User: How does this 69-residue minibinder sit on its target, a RusA-like resolvase?

Target: MNPAPSESIQLELPKLADWLNLNVNLHWAPRNKRAQAWRHGTHIIARQHRLTKGFERVQIDAYVWKSSRRQYDPHNLMPTLKPVIDGLVDYGLLADDSSEYLAGPFIHHGGYGPEKLVLVIQPVRA

Starting binder: MQDVLDSLKINAKSFFKKQGEKVIKKLMKKAKKKLKKVGKKDYYDTASDAVDEVAKENGQSFNEIAKNN

This is the structural model for those sequences.
């Protein structure tokens, strides 16, 4: 593996909408509104930061920041990552979210504080 | 177009949380005006431009606002 953190990109997303959680039952319409806000907001932020487009393949690690110290499993928030990745695809960072182009995403607890999602995006061997 | 404006309104509450509803209303008005002038392919780039313009009108870049919120 290339040891250069300088090749990785960090993209900080504020809490663009309420979290999508595996264990929360929502009707499809409000769920879709949350998903679209995450997707579209990610696209906007990627453009604002002028992120590189057209990576052959990337690994994406997502770090979750929570305002409550209540115990939680970060993997329950994986449904939030789907529209986030869709937003990066819409922007053109990677061609699609299939395993050919994306390793992961992997989700982690990042810390406690104002809620946010921090993406670490690293080019990997195609 | 309404799906993009709906998403932007939700995002604007996050982007401009501390700046308040006056700023959010200004963004929505500006975005709607701009979106009428472009095709669907350009909607999200155009929304991003509106966000940047409103941030600059408040004396900060978008990145500065995001950092402080």
């Amino acid at each position: 593996m290339n040891p250069a953190p300088s090749e990785s990109i960090q993209l900080e997303l504020p809490k663009l909408a309420d979290w999508l959680n595996l264990n929360v039952n929502l009707h499809w319409a409000p769920r879709n509104k949350r998903a679209q806000a995450w997707r579209h907001g990610t696209h906007i932020i990627a453009r604002q930061h002028r992120l590189t487009k057209g990576f052959e393949r990337v690994q994406i690690d997502a770090y979750v920041w929570k305002s409550s110290r209540r115990q939680y499993d970060p993997h329950n928030l994986m449904p939030t990552l789907k529209p986030v990745i869709d937003g990066l695809v819409d922007y053109g960072l990677l061609a699609d979210d299939s395993s050919e182009y994306l390793a992961g995403p992997f989700i982690h607890h990042g810390g406690y504080g104002p809620e946010k999602l921090v993406l670490v995006i690293q080019p990997v061997r195609a | 177009m309404q799906d993009v404006l709906d998403s932007l309104k939700i995002n604007a509450k996050s982007f401009f949380k501390k700046q308040g509803e006056k700023v959010i209303k200004k963004l929505m008005k500006k975005a709607k005006k701009k979106l009428k002038k472009v095709g669907k392919k350009d909607y999200y780039d155009t929304a991003s431009d509106a966000v940047d313009e409103v941030a600059k009108e408040n004396g900060q870049s978008f990145n500065e606002i995001a950092k402080n919120n």

Advisor: Every structure and ranking here is a prediction from modeling, with nothing measured. The binder lays three helices against the target, mostly along the target helix carrying His40 through Gln48.

On helix 1, binder Ser7 hydrogen-bonds to target His40, while binder Asn11 and Ser14 bond to the backbone of target Ala37 and Lys15, respectively. Binder Ile10 rests on target Ala17 and Ala37, and binder Phe15 on target Pro14, Leu16 and Ile45.

On helix 3, binder Tyr44 meets target His40 and His43, binder Asp45 and Asp49 form salt bridges with target Arg47, and binder Ser48 lies against target Ile44 and Gln48. From helix 4, binder Phe62 covers target Ile45 and Gln48.

User: What does S48T do to the binder?

Advisor: The mutant ranks far worse than the start. Binder Ser48 touches target Ile44 and hydrogen-bonds to target Gln48 through both backbone and side chain. With threonine, no reliable pose emerges. Threonine keeps the hydroxyl but adds a methyl group, so the likely trouble is a lack of room.

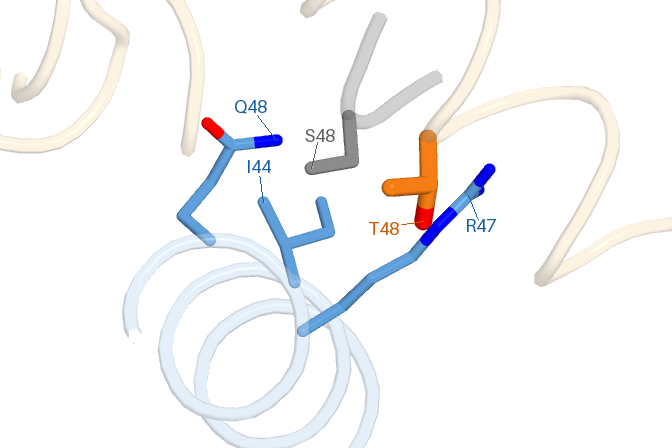
S48T beside target Ile44, Arg47 and Gln48, with the old side chain gray, the new one orange and target residues blue. Here and below, any dashes link polar atoms that lie close in one sampled model; a bond that most other predictions lack is treated as absent in the text.

User: What about D52S, a turn further along helix 3?

Advisor: It also ranks far worse. Binder Asp52 only grazes target Gln48, yet the serine mutant cannot be placed with confidence. The substitution removes a negative charge, but the contacts do not explain so large a drop.

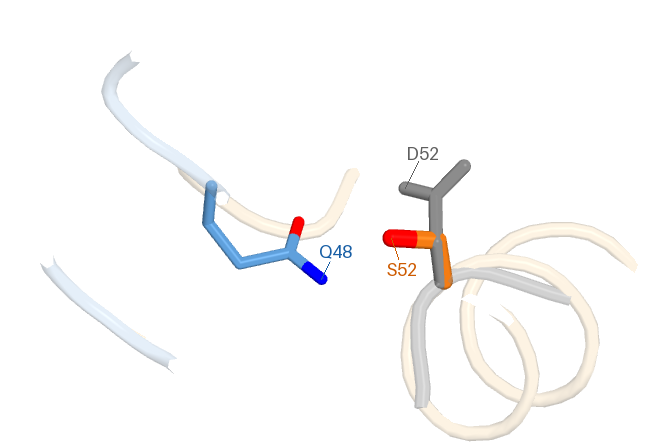
D52S laid onto the earlier pose, near target Gln48.

User: How does D49I fare?

Advisor: Far worse than the starting design. Binder Asp49 pairs with the positive charge of target Arg47, which isoleucine cannot do. The mutant's pose is uncertain, but losing that salt bridge is a plausible cause.

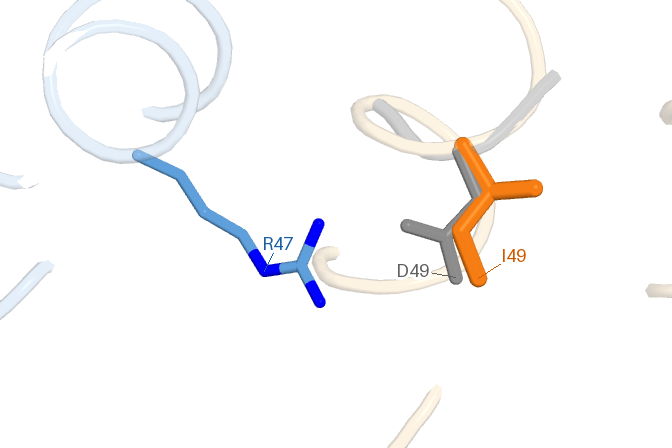
D49I overlaid on the earlier pose, with target Arg47.

User: And N11H, on helix 1?

Advisor: This one ranks about the same, so Asn11 stays. The asparagine touches target Ala37 and bonds to its backbone. Histidine, in a shifted pose, instead lies against target Ile45 and Gln48 and hydrogen-bonds to the latter.

Binder Leu8, Ile10 and Ser14 gain contacts with target Ile44, Leu16 and Pro14, respectively. Meanwhile binder Ile10 leaves target Ala37, binder Phe15 leaves target Pro14, and binder Ser14 loses its bond to target Lys15. The gains and losses appear to cancel.

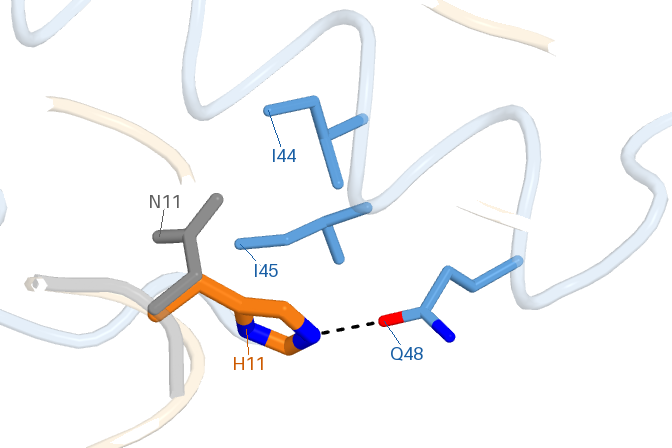
N11H with target Ile44, Ile45 and Gln48, the old binder laid onto the new pose.

User: What happens with N11M at the same position?

Advisor: It ranks worse. Methionine cannot reproduce the hydrogen bond from binder Asn11 to the backbone of target Ala37, and the mutant has no dependable pose. Since histidine is tolerated, this position seems to prefer a polar side chain able to donate a hydrogen bond.

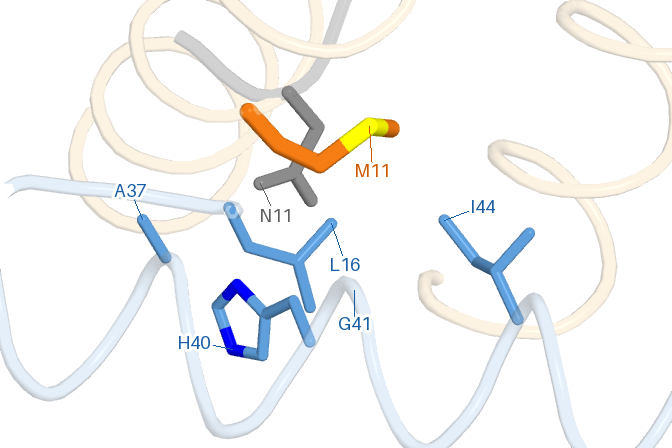
N11M among target Leu16, Ala37, His40, Gly41 and Ile44.

User: How does D45Y compare?

Advisor: It ranks far worse than the start. Binder Asp45 holds target Arg47 by a salt bridge, close packing and a hydrogen bond from its own backbone. Tyrosine drops the charge and adds a large ring, and either change may be why no clear pose results.

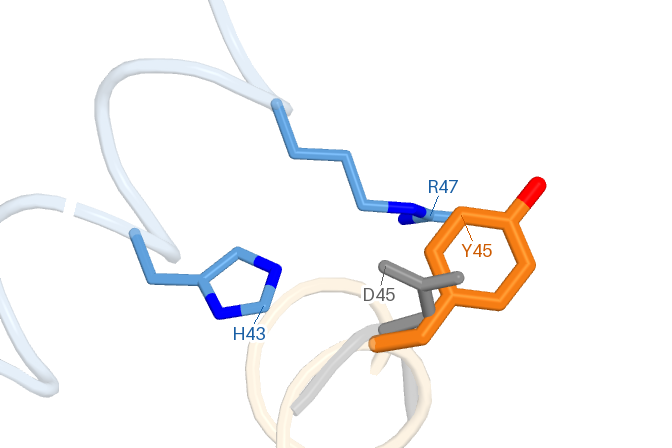
D45Y placed on the earlier pose, beside target His43 and Arg47.

User: What about F62Y, on helix 4?

Advisor: That mutant ranks far worse as well. Binder Phe62 sets its ring against target Ile45 and Gln48, while the tyrosine version has no trustworthy placement. The only addition is a hydroxyl, which may crowd the site or be buried without a partner.

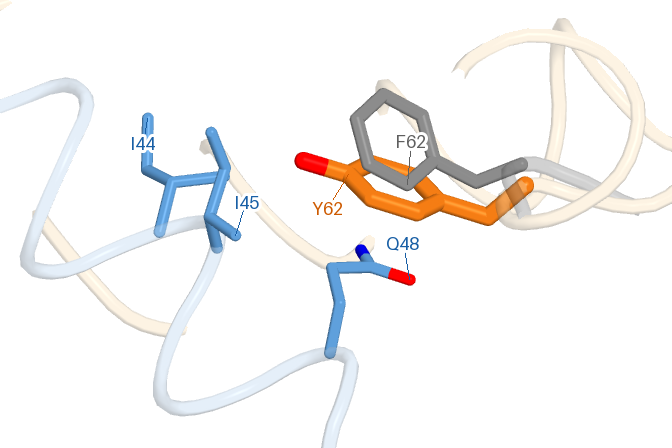
F62Y laid onto the earlier pose, with target Ile44, Ile45 and Gln48.

User: What if D45L and D52N come together?

Advisor: The pair ranks far worse, and its pose is unresolved. Leucine cannot keep the salt bridge from binder Asp45 to target Arg47, and asparagine neutralizes binder Asp52, which just brushes target Gln48. Neither substitution appears alone, so the blame cannot be divided.

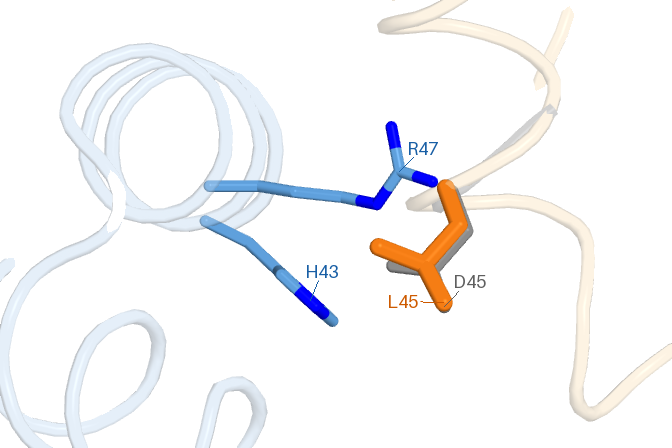
D45L from the double mutant, overlaid on the earlier pose near target His43 and Arg47.

User: And D45W by itself?

Advisor: Again the ranking is far worse. Tryptophan offers a broad ring but no negative charge for target Arg47, and no convincing pose replaces the old one. All three mutants lacking binder Asp45 fall sharply, suggesting that hydrophobic bulk cannot stand in for this small acidic residue.

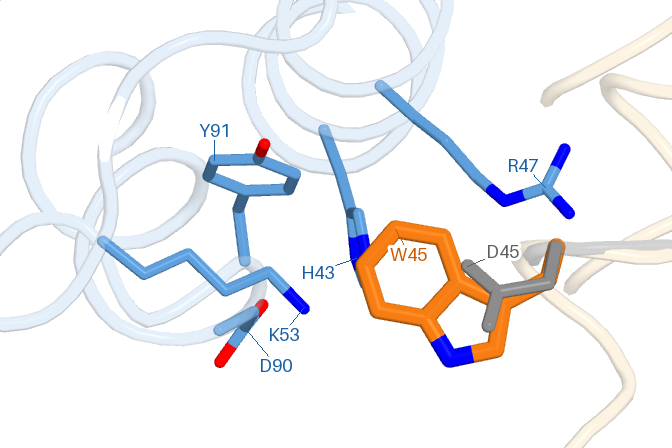
D45W on the earlier pose, with target His43, Arg47, Lys53, Asp90 and Tyr91.

User: How does Y44H turn out?

Advisor: It ranks far worse than the start. Binder Tyr44 leans on target His40 and His43 and hydrogen-bonds to His40. The mutant's contacts cannot be assigned reliably, but histidine is more polar and may offer too little hydrophobic surface to those two rings.

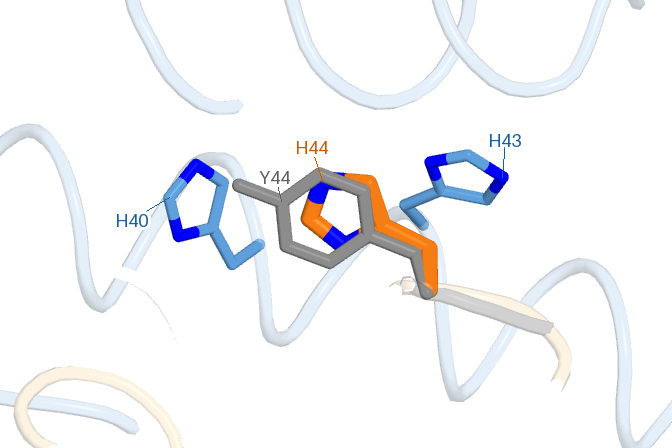
Y44H superimposed on the earlier pose, beside target His40 and His43.

User: What does V51W do?

Advisor: This mutant ranks far worse too. Binder Val51, on helix 3, makes only glancing contact with target Gln48, and tryptophan leaves the pose in doubt. Such a large ring may not fit there, though the original contact says little about the cause.

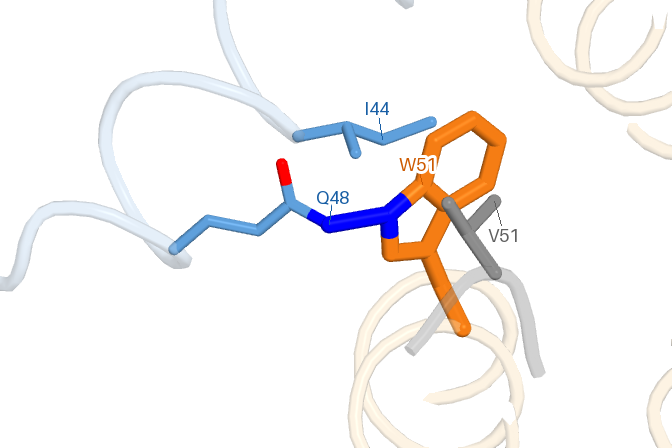
V51W next to target Ile44 and Gln48.

User: What about the charge reversal K9E?

Advisor: It ranks far worse, leaving the start as the best design so far. Binder Lys9, on helix 1, has no lasting contact with the target, yet glutamate yields no reliable pose. The contacts offer no explanation, although an effect on the binder's own fold or charge balance is possible.

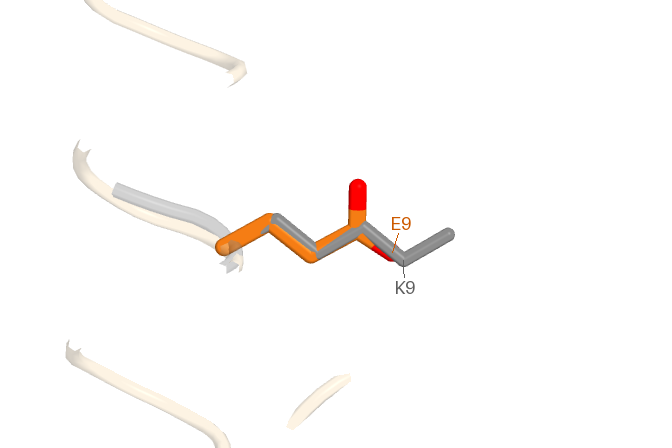
K9E laid onto the earlier pose, with no target residue close enough to draw.

User: And F62D?

Advisor: The ranking is far worse. Aspartate replaces the binder ring covering target Ile45 and Gln48 with a short, charged group, and the mutant finds no settled position. Together with F62Y, this suggests that the spot favors a wholly nonpolar side chain.

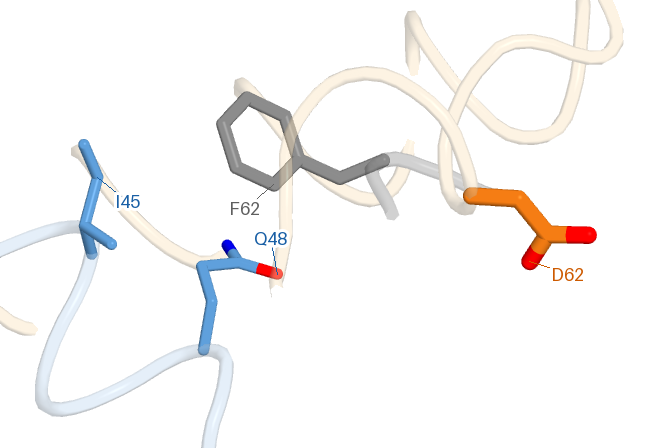
F62D overlaid on the earlier pose, facing target Ile45 and Gln48.

User: How does Y44I fare?

Advisor: It ranks far better and becomes the best design so far. Binder Ile44 gives up tyrosine's hydrogen bond to target His40, but still touches target His40 and His43 and now reaches the target's own Ile44. On helix 1, binder Ser7 gains a bond to the backbone of target Gln36 and contact with target Ala37, while binder Asn11 gains a bond to the backbone of target Leu16.

Tyrosine's hydrogen bond thus looks dispensable. Given the histidine result, a compact hydrophobic side chain probably suits this patch, and may let helix 1 seat more closely.

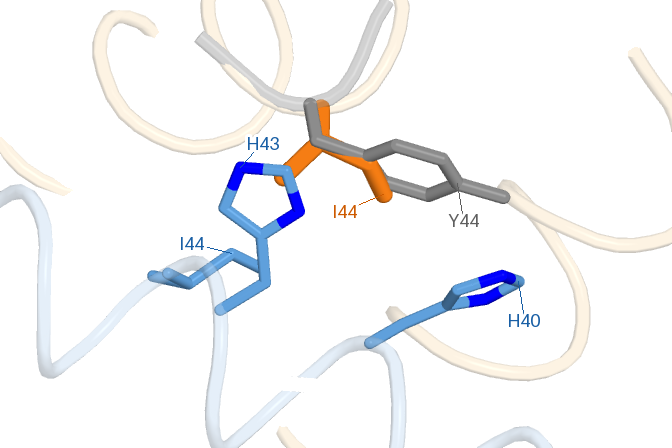
Binder substitution Y44I with target His40, His43 and Ile44.

User: With Y44I carried forward, what does S14V do?

Advisor: The mutant ranks better, so this substitution is kept too. Binder Ser14 hydrogen-bonds to the backbone of target Lys15, whereas valine nestles against target Pro14 and Leu16. Both are nonpolar, so covering them is plausibly worth more than the lost bond.

Elsewhere, binder Asp45 gains a hydrogen bond to target His43. Binder Ser7 trades its bond to target Gln36 for packing against it and leaves target Ala37, and binder Ile10 loses touch with target Ala17.

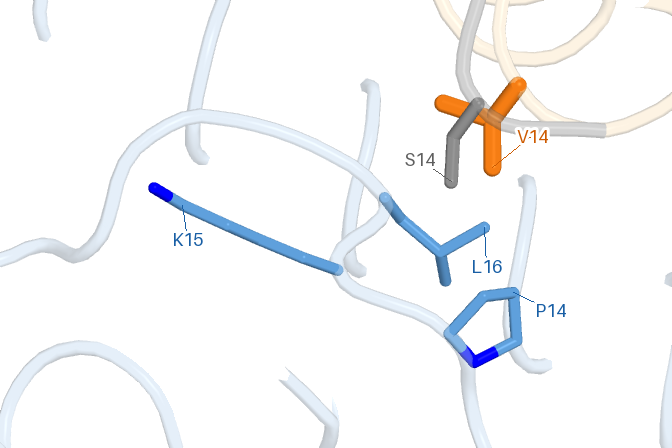
S14V beside target Pro14, Lys15 and Leu16.

User: What about adding D52G and N63T to that design?

Advisor: Together they rank better, and both are kept. Binder Asn63, on helix 4, only skims target Gln48 and His49, while threonine rests against His49. Binder Gly52, like the aspartate before it, hardly reaches target Gln48. Nearby, binder Ser48 gains a hydrogen bond to the backbone of target Ile44 and loses one to target Arg47.

The threonine contact may help, but neither substitution is isolated, so neither can take the credit. Position 52 evidently needs no negative charge in this setting, which leaves D52S unexplained.

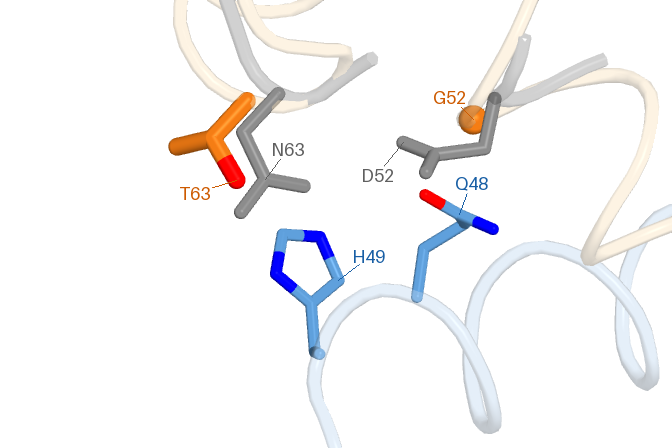
N63T and D52G with target Gln48 and His49.

User: Which design ranks best overall?

Advisor: The one carrying S14V, Y44I, D52G and N63T. It ranks far better than the start, and its interface is predicted with confidence.

Its sequence is: MQDVLDSLKINAKVFFKKQGEKVIKKLMKKAKKKLKKVGKKDYIDTASDAVGEVAKENGQSFTEIAKNN

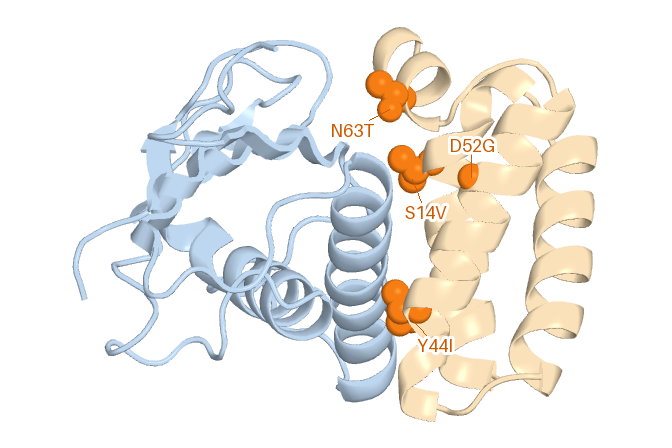
The whole final complex, with the target pale blue, the binder pale orange and side chains that differ from the start as orange spheres.

User: What does this target want from a binder?

Advisor: The predictions favor a polar center with nonpolar packing around it. At the center, acidic binder Asp45 and Asp49 pair with target Arg47, and small binder Ser48 hydrogen-bonds to target Gln48 and the backbone of target Ile44.

Around these, they favor compact hydrophobic residues: isoleucine at binder position 44 against target His40 and His43, and valine at binder position 14 against target Pro14 and Leu16. Binder Phe15 and Phe62 both cover target Ile45. Binder position 11 appears to suit a hydrogen-bond donor, with binder Ser7 and Ile10 adding contacts nearby. Binder Gly52 and Thr63 are supported only as a pair.

The predictions argue against replacing either central acid with a hydrophobic residue, and against polar groups at binder position 62, histidine at 44, methionine at 11, threonine at 48 or tryptophan at 51. K9E and D52S add a caution: even a binder residue with little or no target contact can matter greatly to predicted binding.